Engineer: A tryptophan sits on a strand at this site on the biphenyl dioxygenase beta subunit, a bacterial protein. We start from a 67-residue minibinder.

The target: MSTVLQQDAEAQLAALLLLKSVEQFYYQQSDMLDARDYEGWLATLDERIRYWMPLARNVQSRSLAEEYTRPQQDAAWFDEGMETLRLRVEQFRTGMHWAEEPVSRVSHLVTNVRIVETREDGEGRRRVQARSRFLVYQNRLETETALFVGKRDDTLIETAGGWKVRQRSIFLDQSVLLGKALTVFF

The starting binder: SRRAHYRRLLRQALREQRRYYRFNARAYERIIRDGDGSAEVRRMLRVFRGLARYLDRQIAKELRAAA

A model of the two together, with the target as the first chain:
């Protein structure tokens, strides 16, 4: 095999392995959320995370960097850091709600994962820009269901323990009532 | 306009959620006043106060964006 063909094959394999590792990370997050392992899920987030879900907007047509940038003054369904995310997780541990909650069946499906950009930060860690689509199904009691469909744009940081989410931007493809959206994580 | 409509819905939802968090904070304050100052009760009070303060910030951002 020529050196050029072998180098092409190695590059293709490296790209596939990178994509697969990000997919597996997303599936692990989905498993944690579906199992209500919120502490495990929080551990997959970088301490400096920005977790942002704006109002619905027009169809994407420009660069990924423009889609990830959010003006600090704009309102959003979520614009949270780790402090707020911990508080949201902790509210589910109240004796009034946590122990009494009727079983809510949740499924997080993540698909169409694409690596858009890979680079190293100033500390030698790889940074990956990844896009994915999601479908989150929630069934509460016999008659109450909710379906959340949309897209995520993530900045992922590679660590010794695996990937961590440094930024997650969430774009719902539907109108949503905040109360229902607050009962799940994306 | 449609955007103005969605902004009104967002404001309403944020205020309703803040009311919920404030209501729960007041409920835990009453439990403490009635003699149950356990670590769990105090933790839950801090959680709901923290979430209410978060929504104060989000609502302020919405009002600035609407001006």
């Amino acid at each position: 095999m020529s050196t050029v063909l072998q180098q092409d094959a190695e590059a293709q394999l490296a790209a596939l392995l990178l994509l697969k590792s990000v997919e597996q990370f997303y599936y692990q997050q989905s498993d944690m959320l579906d199992a209500r392992d919120y502490e495990g899920w929080l551990a997959t987030l970088d301490e400096r995370i920005r977790y942002w879900m704006p109002l619905a907007r027009n169809v994407q047509s420009r660069s990924l960097a423009e889609e990830y940038t959010r003006p600090q003054q704009d309102a959003a369904w979520f614009d949270e850091g780790m402090e707020t995310l911990r508080l949201r997780v902790e509210q589910f541990r109240t004796g009034m709600h946590w122990a009494e909650e009727p079983v809510s069946r949740v499924s997080h499906l993540v698909t169409n994962v694409r690596i858009v950009e890979t680079r190293e930060d100033g500390e030698g860690r790889r940074r990956v820009q990844a896009r994915s689509r999601f479908l989150v199904y929630q069934n509460r009691l016999e008659t109450e269901t909710a379906l959340f469909v949309g897209k995520r744009d993530d900045t992922l940081i590679e660590t010794a323990g695996g990937w961590k989410v440094r930024q997650r931007s969430i774009f719902l493809d539907q109108s949503v009532l905040l109360g229902k959206a607050l009962t799940v994580f994306f | 306009s449609r955007r103005a409509h969605y902004r009104r819905l967002l404001r309403q939802a944020l205020r309703e959620q803040r009311r919920y968090y404030r209501f729960n904070a007041r409920a835990y304050e009453r439990i403490i006043r009635d003699g149950d100052g356990s670590a769990e009760v105090r933790r839950m009070l801090r959680v709901f106060r923290g979430l209410a303060r978060y929504l104060d910030r989000q609502i302020a951002k919405e009002l600035r964006a609407a001006a």

Analyst: That tryptophan is the target's W77. The binder's first helix lies against it and the target's L182, while the second runs along target residues D79 to T94. Every structure and outcome here is computed, and none has been confirmed by experiment.

Engineer: Binder I31, in the first helix, has no steady contact with the target. Any binding benefit from I31A?

Analyst: Yes, a predicted benefit, and I31A becomes the current lead. The alanine only grazes the target's M96, so the contacts don't explain the gain.

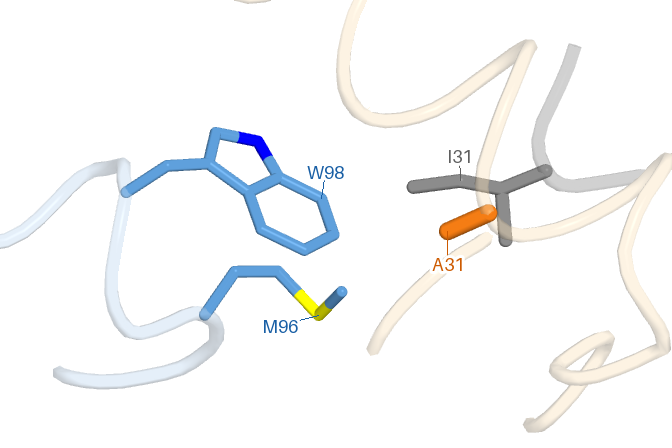
I31A near target M96 and W98, with the old side chain gray, the new one orange and target residues blue. Only one of the repeated predictions is pictured each time, with dashes for its possible hydrogen bonds; a bond that most other predictions lack is treated as absent in the text.

Engineer: Binder L10, in the first helix, rests on the target's A75, A76 and W77. Assuming L10S were built, would it beat the current lead?

Analyst: Probably not; they're predicted to be about even, so the lead stays. The pose shifts, and serine just brushes the target's L55 and A56. Binder R3 moves away from the target's like-charged R57 and forms a salt bridge with its E66, while binder Y6 and L14 meet target N58 and L55. These gains may offset lost packing, including that of binder V47 on target Q91 and binder L51 on target L87.

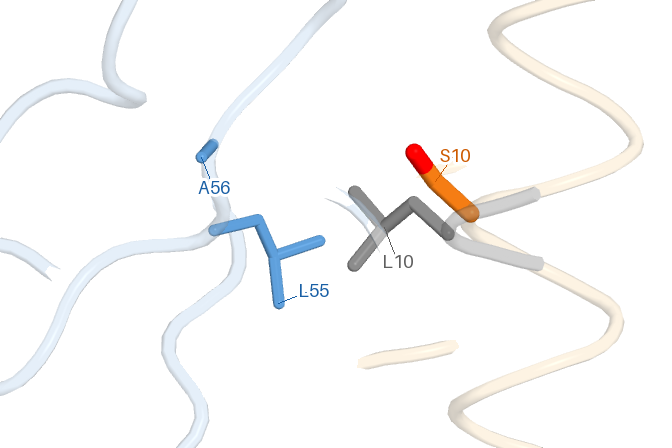
L10S with target L55 and A56, the old binder laid onto the new pose.

Engineer: Binder Q17, also in the first helix, lies against the target's L182. Is Q17V worth it?

Analyst: Probably not; binding is predicted to fall, and no reliable pose emerges. Valine is shorter and branches next to the backbone, which may cost both reach and helix stability.

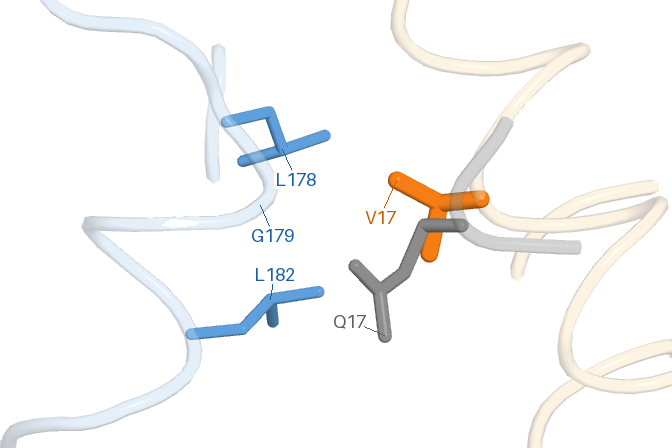
Q17V with target L178, G179 and L182.

Engineer: At that same contact with the target's L182, can Q17I out-bind the lead?

Analyst: No, it's predicted to fall far short, again without a dependable pose. Isoleucine shares valine's early branch, so a slender, flexible side chain may matter more here than hydrophobicity.

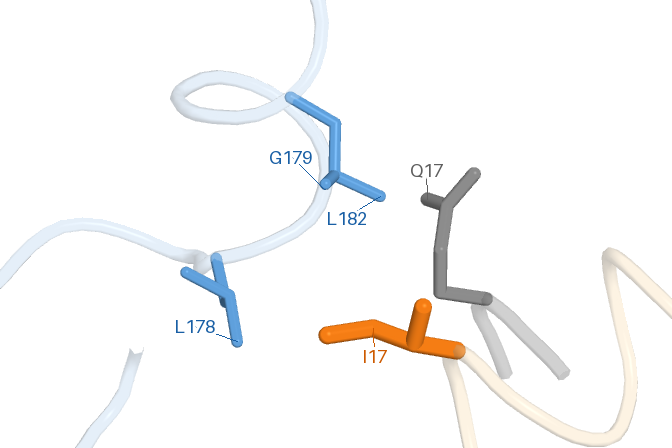
Q17I with target L178, G179 and L182.

Engineer: Back to binder L10, on the target's A75, A76 and W77. Does L10I tend to improve or spoil binding?

Analyst: It tends to spoil predicted binding, and the binder's placement becomes uncertain. Isoleucine is leucine's size, so shape is the likelier problem. Serine may be tolerated because it is small enough to allow another pose.

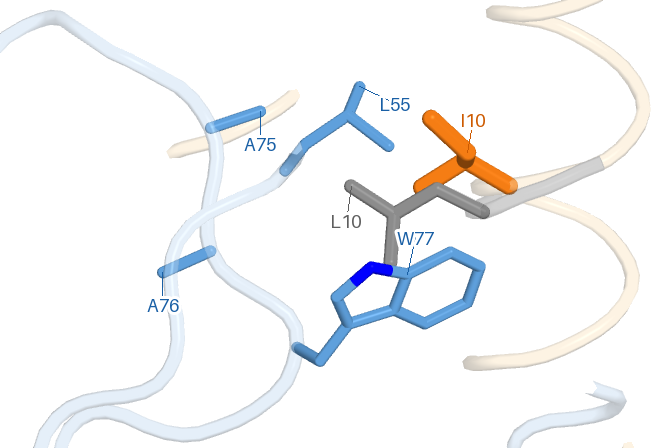
L10I with target L55, A75, A76 and W77, the variant laid onto the earlier design's pose.

Engineer: Binder Y6, early in the first helix, sits against the target's L55. Does Y6N bring any benefit?

Analyst: No predicted benefit, no harm, and the lead is unchanged. Asparagine keeps the contact with target L55 and adds one with target R57, so the aromatic ring seems dispensable.

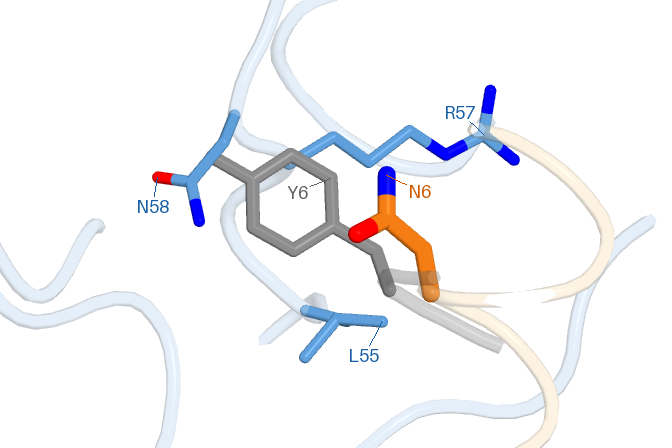
Y6N with target L55, R57 and N58, the old binder laid onto the new pose.

Engineer: Binder Y20, midway along the first helix, only skims the target's Q91. If Y20M were built, would it beat the lead?

Analyst: Probably not; it's expected to fall short. Methionine lightly touches the target's E101 instead, and binder Y28 picks up target W98. Those contacts leave the drop unexplained.

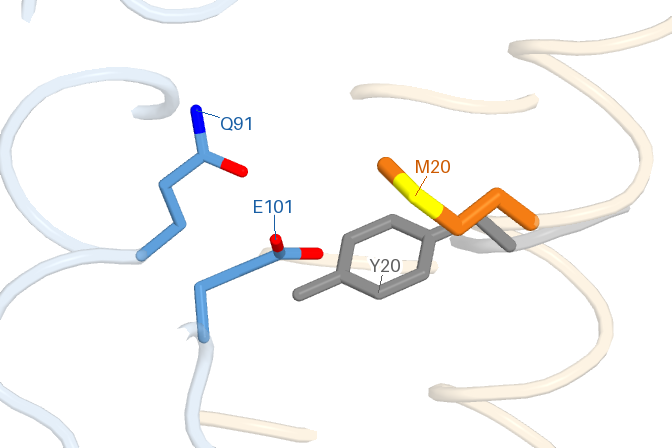
Y20M with target Q91 and E101.

Engineer: Next door, binder Y21 has glancing contacts with the target's R88, Q91 and L182. Is Y21R worth making?

Analyst: Probably not; a large fall in binding is predicted, with no trustworthy pose. A positive charge near the target's R88 could be repelled, and the lost ring may have supported more than its light contacts suggest.

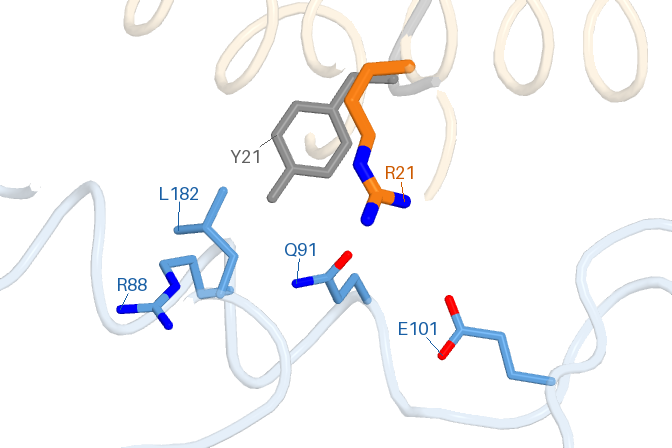
Y21R with target R88, Q91, E101 and L182, the variant laid onto the earlier design's pose.

Engineer: In the second helix, binder L51 nestles against the target's L87, R88 and Q91. Can L51A out-bind the lead?

Analyst: No, predicted binding falls far short, and the pose is unresolved. Leucine can cover the target's L87 and the carbon stems of its polar neighbours. Alanine probably leaves a hollow there.

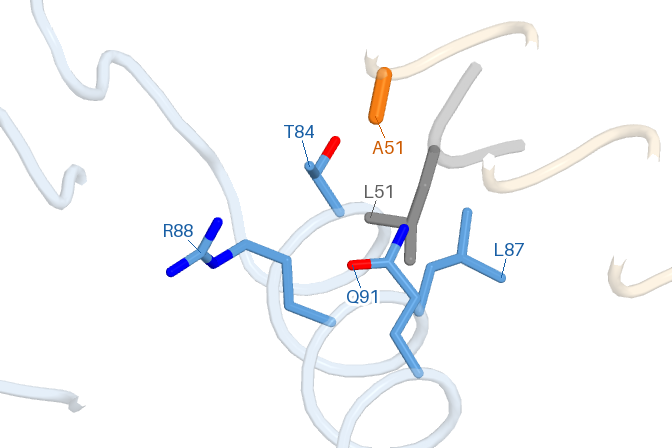
L51A with target T84, L87, R88 and Q91.

Engineer: Binder L14, in the first helix, leans on the target's L178. Would L14M help or hurt binding?

Analyst: It's predicted to hurt. Methionine only brushes the target's A76, W77 and L182. Binder Y6 gains target S175 and binder R3 leaves target R57, but these apparently don't replace leucine's fit against the target's L178.

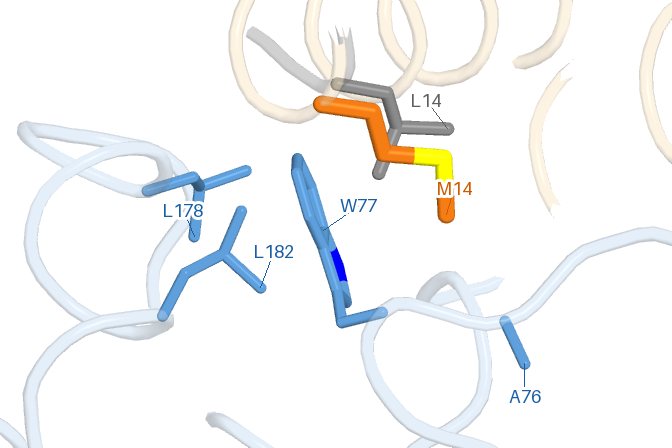
L14M with target A76, W77, L178 and L182.

Engineer: Returning to binder L51, against the target's L87, R88 and Q91, is there any benefit from L51N?

Analyst: None. It's a large predicted liability, with no credible pose. Asparagine is closer to leucine's shape than alanine is, but polar. Together they suggest this spot needs hydrophobic bulk.

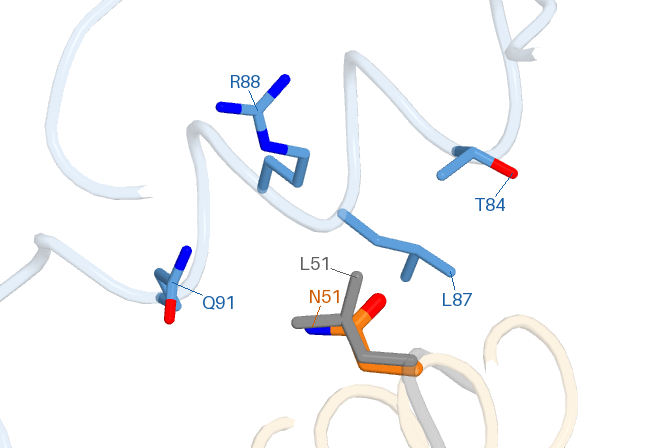
L51N with target T84, L87, R88 and Q91, the variant laid onto the earlier design's pose.

Engineer: Take binder L14 again, on the target's L178. Would an L14I variant beat the lead?

Analyst: Probably not; weaker binding is predicted, and the docking is uncertain. Methionine and isoleucine are both hydrophobic, so leucine's particular shape seems to count.

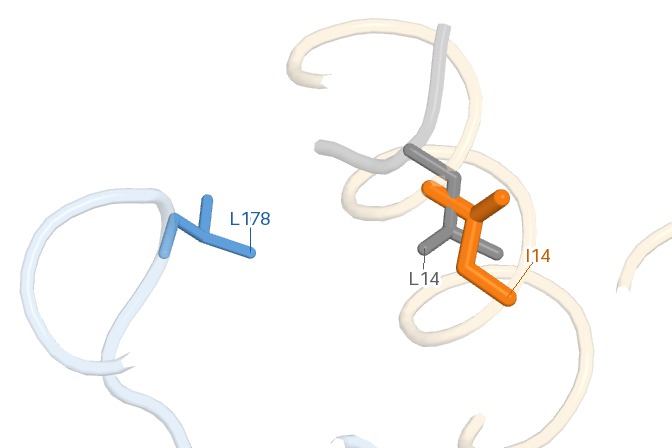
L14I with target L178.

Engineer: What about L10Y, where the binder's leucine meets the target's A75, A76 and W77? Worth it?

Analyst: Probably not; binding is expected to drop, and no convincing pose appears. The ring may be too bulky to sit where leucine does and, unlike serine, too large to permit a useful shift.

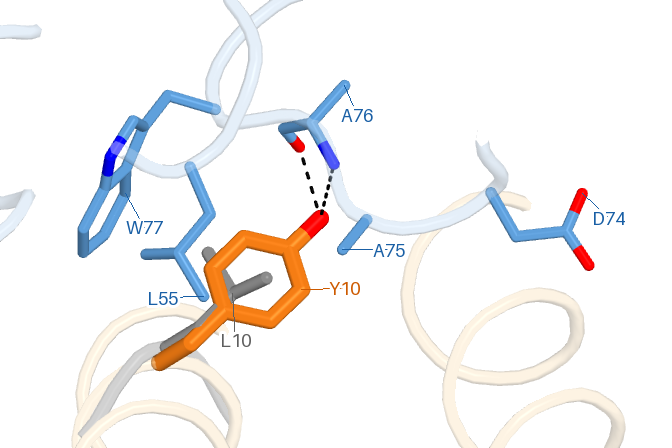
L10Y with target L55, D74, A75, A76 and W77.

Engineer: Binder Y28, late in the first helix, rests on the target's M96. Can Y28I out-bind the lead?

Analyst: No, it trails by a wide margin in predicted binding and has no reliable placement. Aromatic rings pair well with methionine, and the shorter isoleucine may not reach.

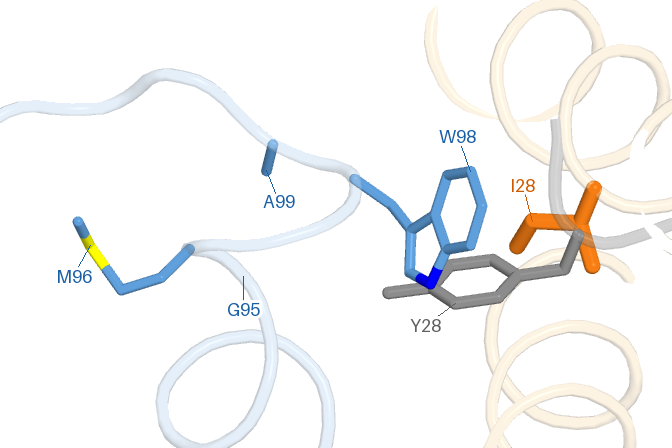
Y28I with target G95, M96, W98 and A99.

Engineer: Binder F48, in the second helix, lies against the target's Q91. Does the F48Y substitution improve or spoil binding?

Analyst: It greatly improves predicted binding and becomes the current lead, keeping I31A. Tyrosine still lies on the target's Q91. Binder Y28 gains target W98, while binder M44 loses target Q91 and binder L51 loses target R88. The hydroxyl may suit these partly polar surroundings, but no hydrogen bond to the target appears, so the cause is unclear.

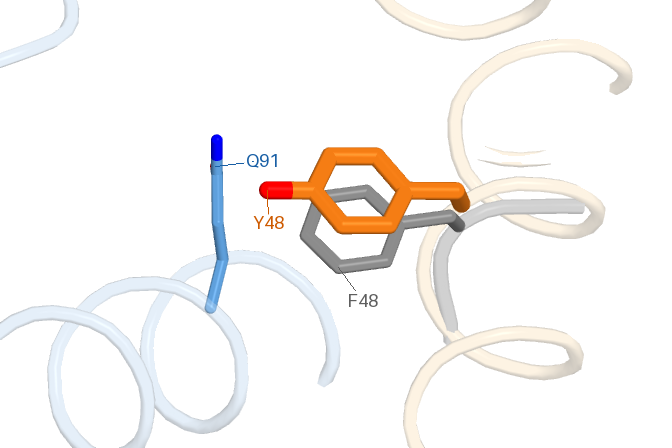
F48Y with target Q91.

Engineer: Further along that helix, binder Q58 hardly touches the target's A76 and D79. Any binding benefit from Q58M?

Analyst: Yes, a predicted gain over the F48Y lead, so it's carried forward. Methionine settles onto the target's A76, F78 and D79. Trading an amide for a flexible hydrophobic tip probably suits the nonpolar surface beside that aspartate.

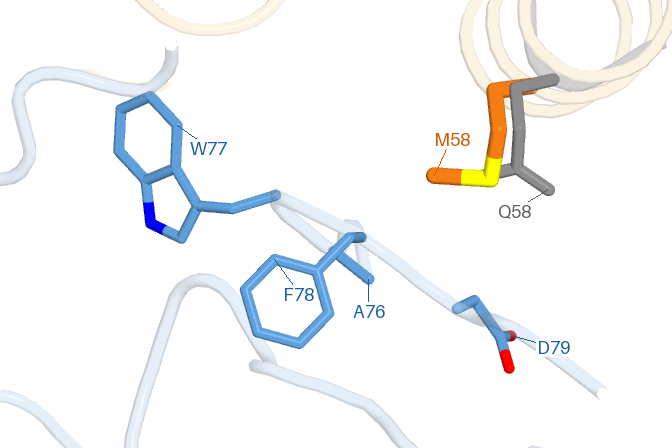
Q58M with target A76, W77, F78 and D79.

Engineer: Which design comes out best overall?

Analyst: The one combining I31A, F48Y and Q58M. Its predicted binding is far better than the start's, and its interface is modelled with confidence.

Its sequence: SRRAHYRRLLRQALREQRRYYRFNARAYERAIRDGDGSAEVRRMLRVYRGLARYLDRMIAKELRAAA

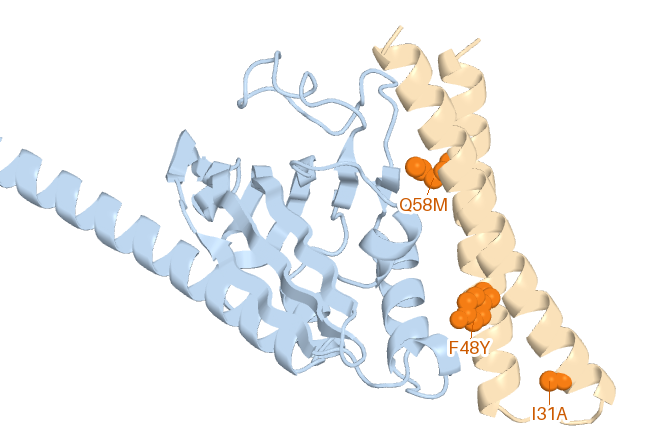
The whole final complex, target pale blue and binder pale orange, with side chains that differ from the start as orange spheres.

Engineer: So what does this target want from a binder?

Analyst: On the binder's second helix, the predictions favor hydrophobic bulk at 51 against target L87, tyrosine at 48 on target Q91, and methionine at 58 beside target F78. Binder V47 adds packing, binder Y54 hydrogen-bonds to the backbone of target D79, and binder K61 forms a salt bridge with that aspartate, though it also lies near the target's like-charged R50. Those positions went untested.

On the first helix, they favor leucine at 10 against target W77, leucine at 14, glutamine at 17 against target L182, tyrosines at 20, 21 and 28, and alanine at 31. Position 6 tolerates asparagine, and 10 tolerates serine with a shifted pose. They disfavor side chains that branch next to the backbone at 10, 14, 17 and 28, tyrosine at 10, methionine at 14 or 20, arginine at 21, and a small or polar residue at 51.